# Pairing a minibinder with the strand edge of an AsnC family regulator

An exposed β-strand poses a chemical problem. Its backbone can hydrogen-bond to another strand, but water satisfies those groups too, so a binder needs side chains that make the exchange worthwhile. On this target, an AsnC family transcriptional regulator from Kiloniellaceae, the strand lies beside a helix bearing both greasy and charged residues.

Every structure and outcome here is a computed prediction, with no assay behind it.

The target sequence: MDDIDKRIINALQRDGRLSYRALAAIVGLSTPAVSERVRRLEDLGIIQGYTVQIDRRKLGWSLTAFVRLICPQDHYQAVYRLARDQREILECHHVTGEDCFVIKLMARDVAHLEQVIERFHGIGRSISSLVLSTAQEDKPVSPV

The starting minibinder: MKSYEELSEELRKKYGVDISIEEVYSDGNNATVLLQIEDIRKLSPEELEEVLRIAREQVRRRKKQ

Structure prediction before any mutation:
């Protein structure tokens, strides 16, 4: 990965709606040359896709929580199915150690949060960490 | 600060549930603060709402402009 590729990645992370012409002007290439580089970054899987950032609170999701779930291996598929199927579950990570998942989820209010947590009842034990404030999220990624 | 730990001890004593408020990151202007509850089901929705209200108030007071 060269310095032009890094500049393309940085620019697109700040504004994913940049045209190839605008991006070409930023990095000092022709439009076809930038298009070829972006396509290569996509083919390599470095650019996995394009999306929008949403303020969940403005959509009515007032709470964010992280749940640590400890469950035996024969319950892992139930965890994966819940994470896939429940719209309140934003992320589900199987972390190092035994039998532990870290789940990021959202809820409309306290009553809803308890309903979402209850869906894990019988699957495992949980510790809930409700987010009171956020210092940083969705920070752009720089190559090593 | 001790005020988060003091409040956590008060909440644990009041509700009989392992509750802690923890500042896990701070850079002077921004902070990540978590309200951790072991087995949230031990609190009624009304109790959890009160705990959340108390925790949010403490965070707001520490964020003085």
């Amino acid at each position: 990965m060269d310095d032009i590729d890094k500049r393309i990645i940085n620019a697109l992370q700040r504004d994913g709606r940049l045209s190839y012409r605008a991006l070409a002007a930023i990095v000092g290439l022709s439009t076809p040359a930038v298009s070829e580089r972006v396509r290569r970054l996509e083919d390599l899987g470095i650019i996995q896709g394009y999306t929008v950032q949403i303020d969940r609170r403005k959509l009515g999701w007032s709470l964010t929580a992280f749940v640590r779930l400890i469950c035996p291996q024969d319950h892992y598929q139930a965890v994966y199915r819940l994470a896939r199927d429940q719209r309140e579950i934003l992320e589900c990570h199987h972390v190092t150690g035994e039998d532990c998942f870290v789940i990021k989820l959202m809820a409309r209010d306290v009553a809803h949060l308890e309903q979402v947590i209850e869906r894990f009842h019988g699957i495992g034990r949980s510790i809930s960490s409700l987010v009171l404030s956020t210092a940083q999220e969705d920070k752009p990624v720089s190559p090593v | 600060m001790k005020s988060y730990e003091e409040l956590s001890e008060e909440l644990r004593k009041k509700y009989g549930v392992d509750i802690s408020i923890e500042e896990v990151y701070s850079d002077g202007n921004n902070a990540t603060v978590l309200l951790q509850i072991e087995d949230i089901r031990k609190l009624s929705p009304e109790e959890l709402e009160e705990v959340l209200r108390i925790a949010r108030e403490q965070v707001r007071r520490r964020k003085k402009q």

The binder's second strand pairs with target residues S128 to A135, while the following loop and second helix reach the target's helix around V110 to H121. The binder has 65 residues, so any higher number belongs to the target. Each candidate is made from, and compared with, the best design so far, called the template.

## L35D + R56M

True or false: L35D + R56M would boost affinity for the target. False; predicted affinity goes down.

The binder's L35 sits mid-strand, pairing its backbone with the target's L130 and resting against L130 and L132. Its R56, on the second helix, only grazes the target. Burying aspartate among leucines is a plausible cost, but the candidate has no reliable modelled pose in which to check.

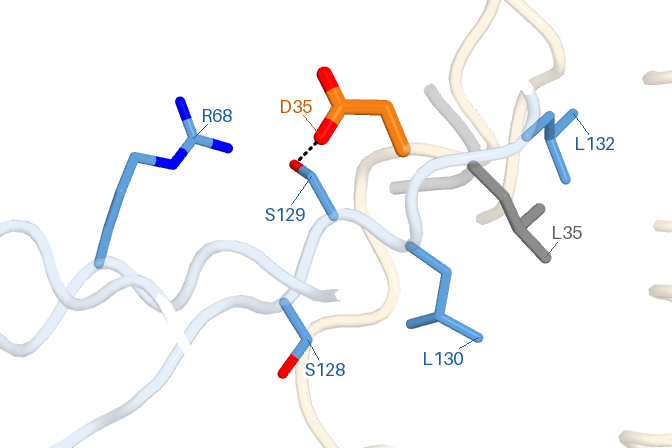
L35D near target residues S129, L130 and L132, with the old side chain gray, the new one orange and the target's residues blue. Here and below, any dashes link polar atoms that lie close in one sampled model; some don't hold up in repeat predictions, and the text doesn't count them.

## L35Y + R41A + V59R

Does L35Y + R41A + V59R strengthen or weaken the complex? It is predicted to weaken it, and the binder's placement becomes uncertain.

The binder's loop residue R41 forms a salt bridge with the target's E118 and a hydrogen bond with H121, and alanine can do neither. L35 and the helical V59 both touch the target's L132, where a bulky phenol and a charge may fit poorly.

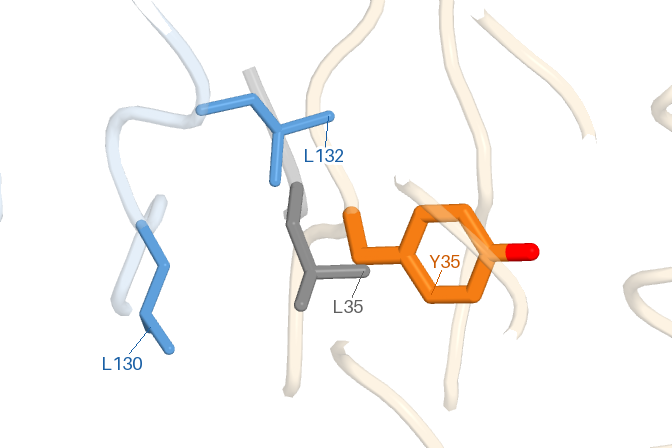
L35Y beside the target's L130 and L132.

## A31S + L35F + Q36K

If A31S + L35F + Q36K went in, would the complex be more or less stable? Less stable, by prediction, with no dependable pose.

All three lie on the pairing strand. A31 bonds through its backbone, which serine could also do. Phenylalanine keeps position 35 greasy but changes its shape, and lysine puts a positive charge where Q36 meets the target's S129, near R68. Any of them could contribute.

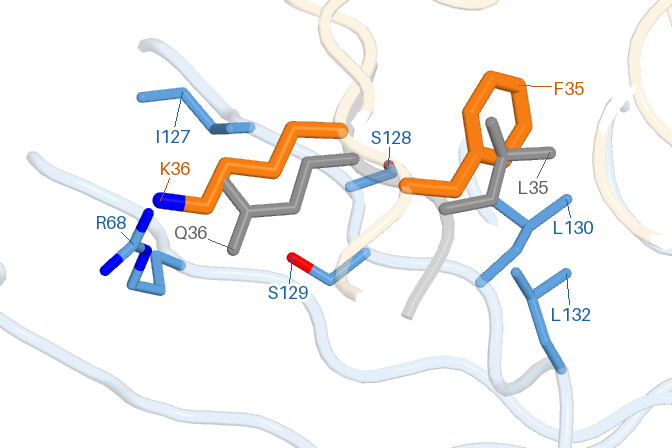
L35F and Q36K among target residues R68, I127, S129, L130 and L132.

## L35K + E49L

Is binding preserved in the L35K + E49L variant? No, it is expected to be reduced.

The binder's helical E49 lies against the target's V110, so leucine looks like a reasonable partner. Lysine at 35, however, brings a charge to the target's leucines, which may outweigh any benefit. No trustworthy pose emerges to separate the effects.

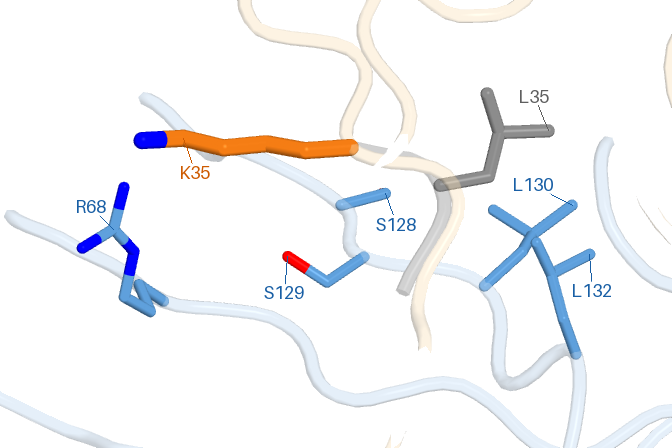
L35K with the target's R68, S129, L130 and L132.

## T32Y + I37D + P45W

Were the binder to carry T32Y + I37D + P45W, how would it fare? Likely worse than the template, with its position unresolved.

On the binder's strand, T32 hydrogen-bonds to the backbone of the target's A135, and I37 pairs with S128. Tyrosine moves the hydroxyl far outward, and aspartate is a poor strand former, so both ends of the pairing may suffer. Tryptophan also adds bulk where the helical P45 meets the target's E114.

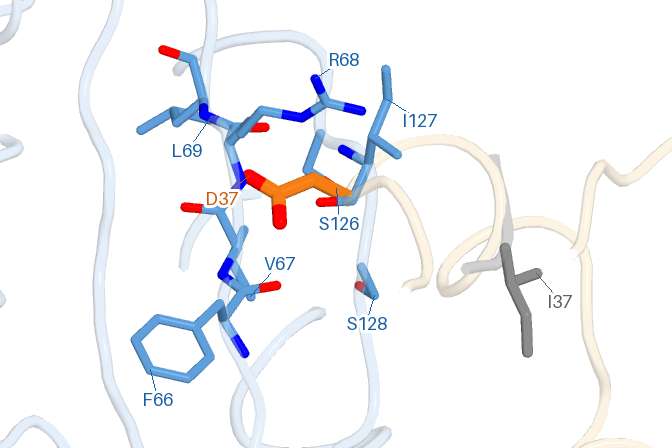
I37D laid onto the earlier design's pose, near target residues V67, R68, I127 and S128.

## R41D + L48N

True or false: R41D + L48N would raise affinity. False; computed affinity falls, and no pose is convincing.

Both positions face the target's helix. Aspartate at 41 offers the target's E118 a like charge in place of a salt bridge. Asparagine makes position 48 polar where leucine covered the target's V110 and E114. Either could loosen this side of the interface.

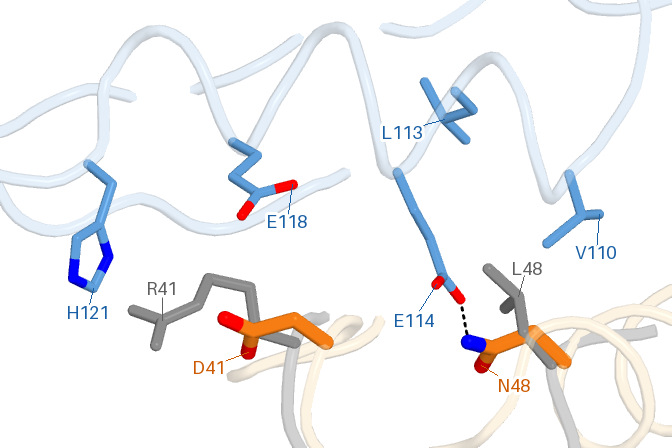
L48N and R41D facing the target's V110, E114, E118 and H121.

## L35F + I40A

Does L35F + I40A tighten or loosen the complex? The prediction is that it loosens it, leaving the arrangement in doubt.

The binder's loop residue I40 touches the target's I117 and S128, which alanine may be too short to reach. Phenylalanine at 35 appears again with a different companion, hinting that a flat ring is a poor stand-in for leucine.

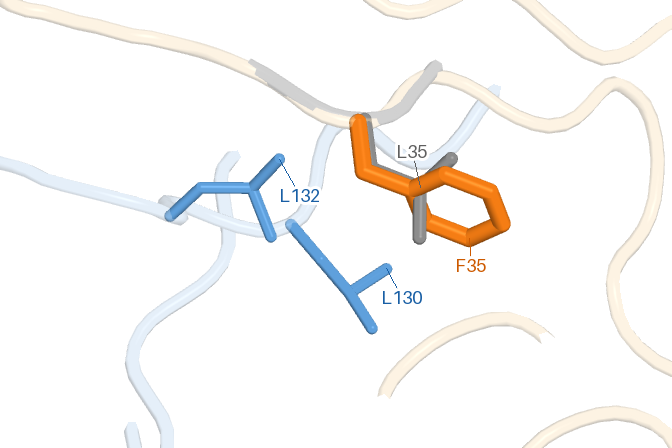
L35F next to the target's L130 and L132.

## I37N + V59Q

With I37N + V59Q, would the complex be more or less stable? It is modelled as less stable, without a settled pose.

Two branched, greasy binder residues become amides. Asparagine, like aspartate, favors strands less than isoleucine does, which could disturb pairing with the target's S128. Glutamine is probably a poorer partner than valine for the target's L132.

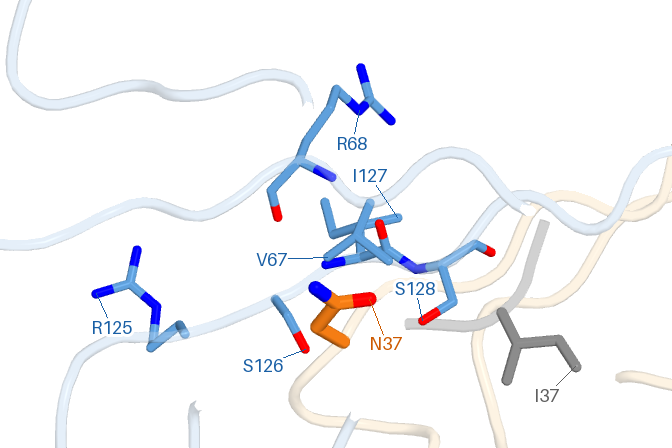
I37N laid onto the earlier design's pose, beside target residues R68, S126, I127 and S128.

## V33I + I40E + P45R

Does binding survive V33I + I40E + P45R? Yes, it is predicted to be essentially preserved.

The binder's I33 keeps valine's backbone bonds to the target's L132 and S133 and its packing against L132. E40 still touches the target's I117 but loses S128. R45 gains a salt bridge with the target's E114 and contact with A111, while the binder's L48 loses E114. Gains and losses may cancel, and the starting design remains the template.

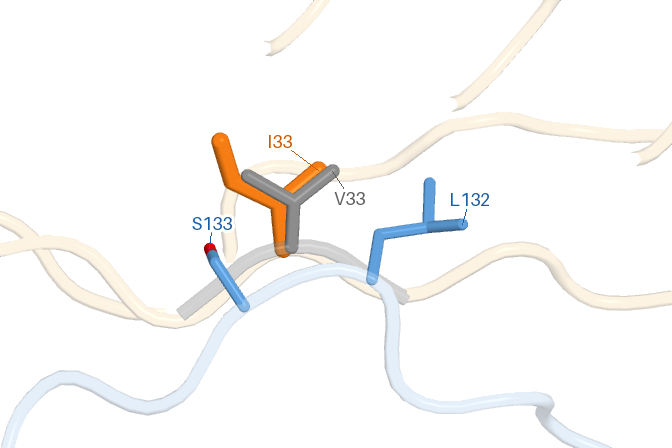
V33I against the target's L132 and S133.

## L35W + Q36E

How would a binder carrying L35W + Q36E compare with the template? It is expected to do worse.

Tryptophan may be too large for leucine's place against the target's L130 and L132. Glutamate at 36 adds a negative charge by the target's S129, but with no credible pose its contribution cannot be read.

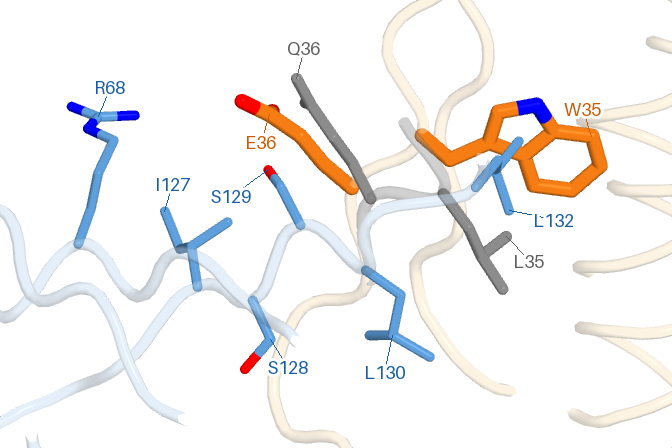
L35W and Q36E near target residues R68, I127, S129, L130 and L132.

## A31G + L48E + E49R

True or false: A31G + L48E + E49R would improve affinity. False; predicted affinity drops, and the docking is uncertain.

Glycine makes the binder's strand more flexible where it bonds to the target's S133 and A135. Glutamate at 48 plausibly suits neither the target's greasy V110 nor its acidic E114. Arginine at 49 reverses a charge beside V110, with unknown effect.

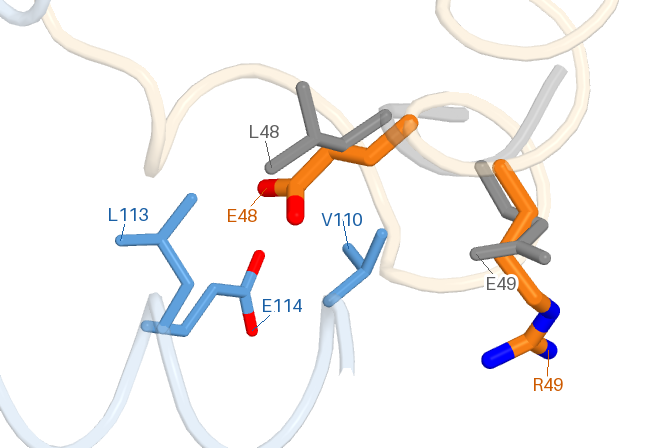
L48E and E49R opposite the target's V110, L113 and E114.

## L35G + E38Q + D39S

Does L35G + E38Q + D39S strengthen or weaken the complex? It weakens it in the model, which finds no firm placement.

Glycine removes the side chain that met the target's L130 and L132. The other substitutions neutralize two binder loop acids: E38, which lies on the target's I127, and D39, which brushes S126. The missing leucine is the likelier cause, though it is not isolated.

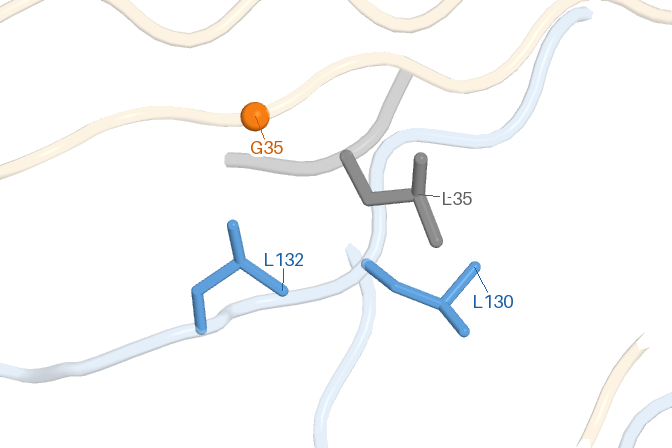
L35G by the target's L130 and L132.

## L35S + R41K + L48F

If L35S + R41K + L48F went in, would stability rise or fall? Computed stability falls, again without a reliable pose.

Lysine keeps the charge at 41 and phenylalanine keeps 48 greasy, though both change shape. Serine is small and polar for a spot between the target's leucines. Charged, aromatic and tiny replacements at 35 have all accompanied losses, suggesting that leucine's size and shape matter along with its greasiness.

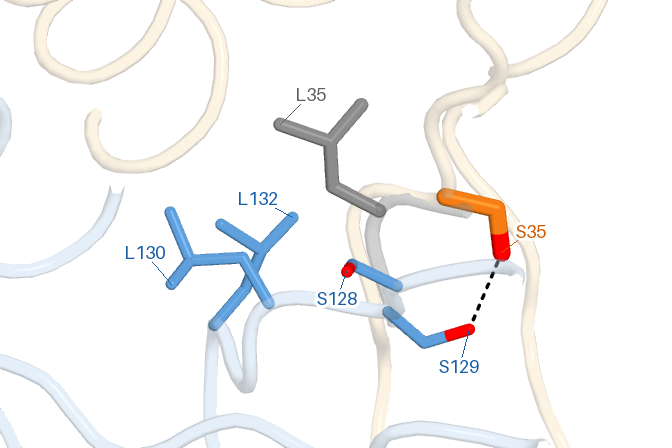
L35S with target residues S128, S129, L130 and L132.

## V33I + K63L

Is binding preserved in the V33I + K63L variant? Preserved and greatly improved, according to the prediction.

I33 makes the same contacts with the target's L132 and S133 as valine did. The binder's K63, near the end of its second helix, had no steady contact, and leucine there only skims S133. Extra nonpolar surface might help the strand and helix settle together, but the contacts do not explain so large a gain. This candidate becomes the template.

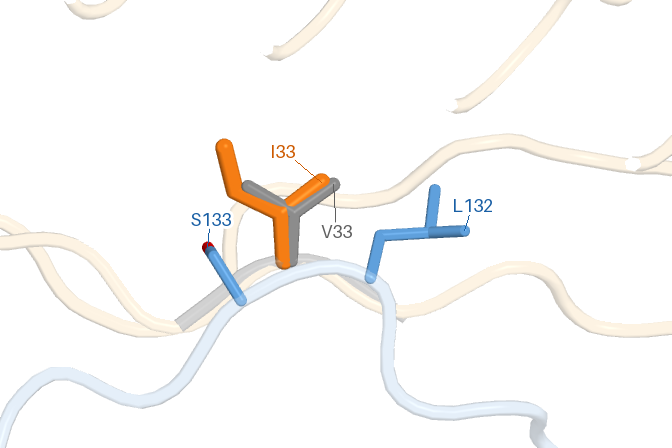
V33I alongside the target's L132 and S133.

## I33V + I40L + P45R

Were the binder to carry I33V + I40L + P45R, how would it fare? Likely on par with the template.

Returning to valine leaves the strand's contacts at 33 intact. L40 reaches the target's L113 as well as I117. R45 again forms a salt bridge with the target's E114 and touches A111, as the binder's L48 lets go of E114. The added contacts bring no net predicted gain, so the template stays.

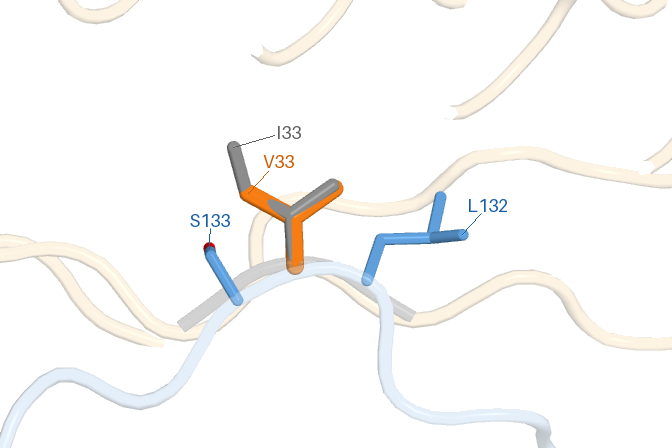
I33V beside the target's L132 and S133.

## Q36E + E38M

True or false: Q36E + E38M would boost affinity. False; predicted affinity stays level.

In the template, the binder's Q36 and E38 touch the target's strand only lightly. E36 now forms a salt bridge with the target's R68, and both it and M38 rest on I127. Exposed salt bridges often barely repay the cost of displacing water, which may apply here. Neither substitution is carried forward.

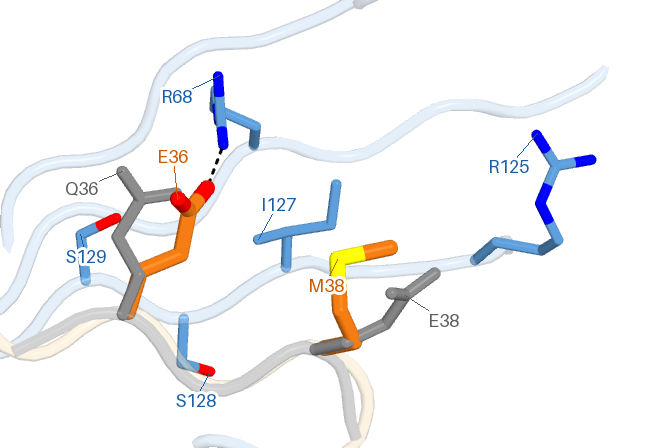
Q36E and E38M among the target's R68, R125, I127 and S129.

## Q36T + I40L + P45R

Does Q36T + I40L + P45R strengthen or weaken the complex? It is predicted to strengthen it greatly.

Where glutamine made only glancing contact, the binder's T36 packs against and hydrogen-bonds to the target's S129. Threonine's branched side chain also suits a strand. L40 only brushes the target's L113, I117 and S128, while R45 gains A111 and the E114 salt bridge, and L48 again loses E114.

I40L and P45R earlier appeared in a level candidate, which points toward T36. That candidate also had valine at 33, however, so the credit stays with the combination. All three are carried forward.

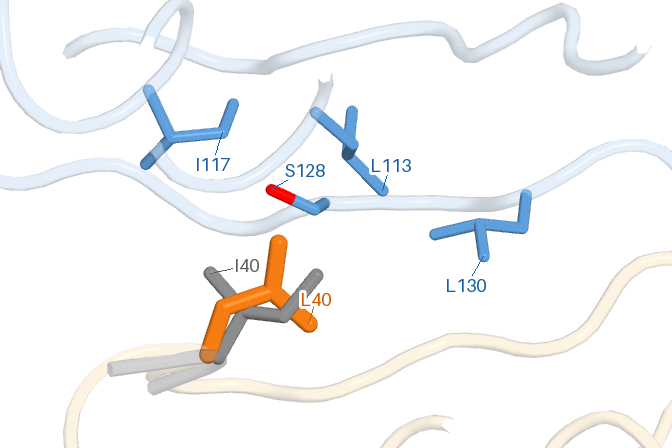
I40L near target residues L113, I117, S128 and L130.

## The resulting design

The best design carries V33I + Q36T + I40L + P45R + K63L. Its modelled interface is confident, and it is predicted to bind far better than the start.

Its sequence: MKSYEELSEELRKKYGVDISIEEVYSDGNNATILLTIEDLRKLSREELEEVLRIAREQVRRRLKQ

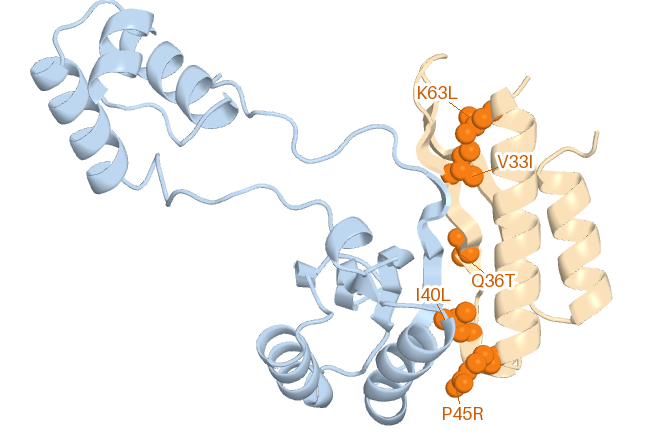
The whole final complex, with the target pale blue, the binder pale orange and the side chains that differ from the start as orange spheres.

## What this target wants

The predictions favor a strand whose backbone, at binder positions 31, 33, 35 and 37, pairs with the target from S128 to A135. They favor isoleucine or valine at 33, leucine at 35 and valine at 59, all gathered on the target's L132. Isoleucine suits 37, while threonines at 32 and 36 supply hydrogen bonds to the target's A135 and S129. Leucine at 63 belongs to a favored pair, for unclear reasons.

Toward the target's helix, the favored design places leucine 48 on V110, arginine 45 by E114 and arginine 41 on H121, although its E118 salt bridge is gone. Position 40 appears more tolerant. The binder's E38 pairs with the target's R125, while its R56 sits near the target's R57, a possible remaining repulsion.

The predictions disfavor replacing L35, putting polar residues at 37 or 59, and giving up R41 or L48. These changes always came with others, so each warning is an inference. An added salt bridge is also no guarantee of better predicted binding.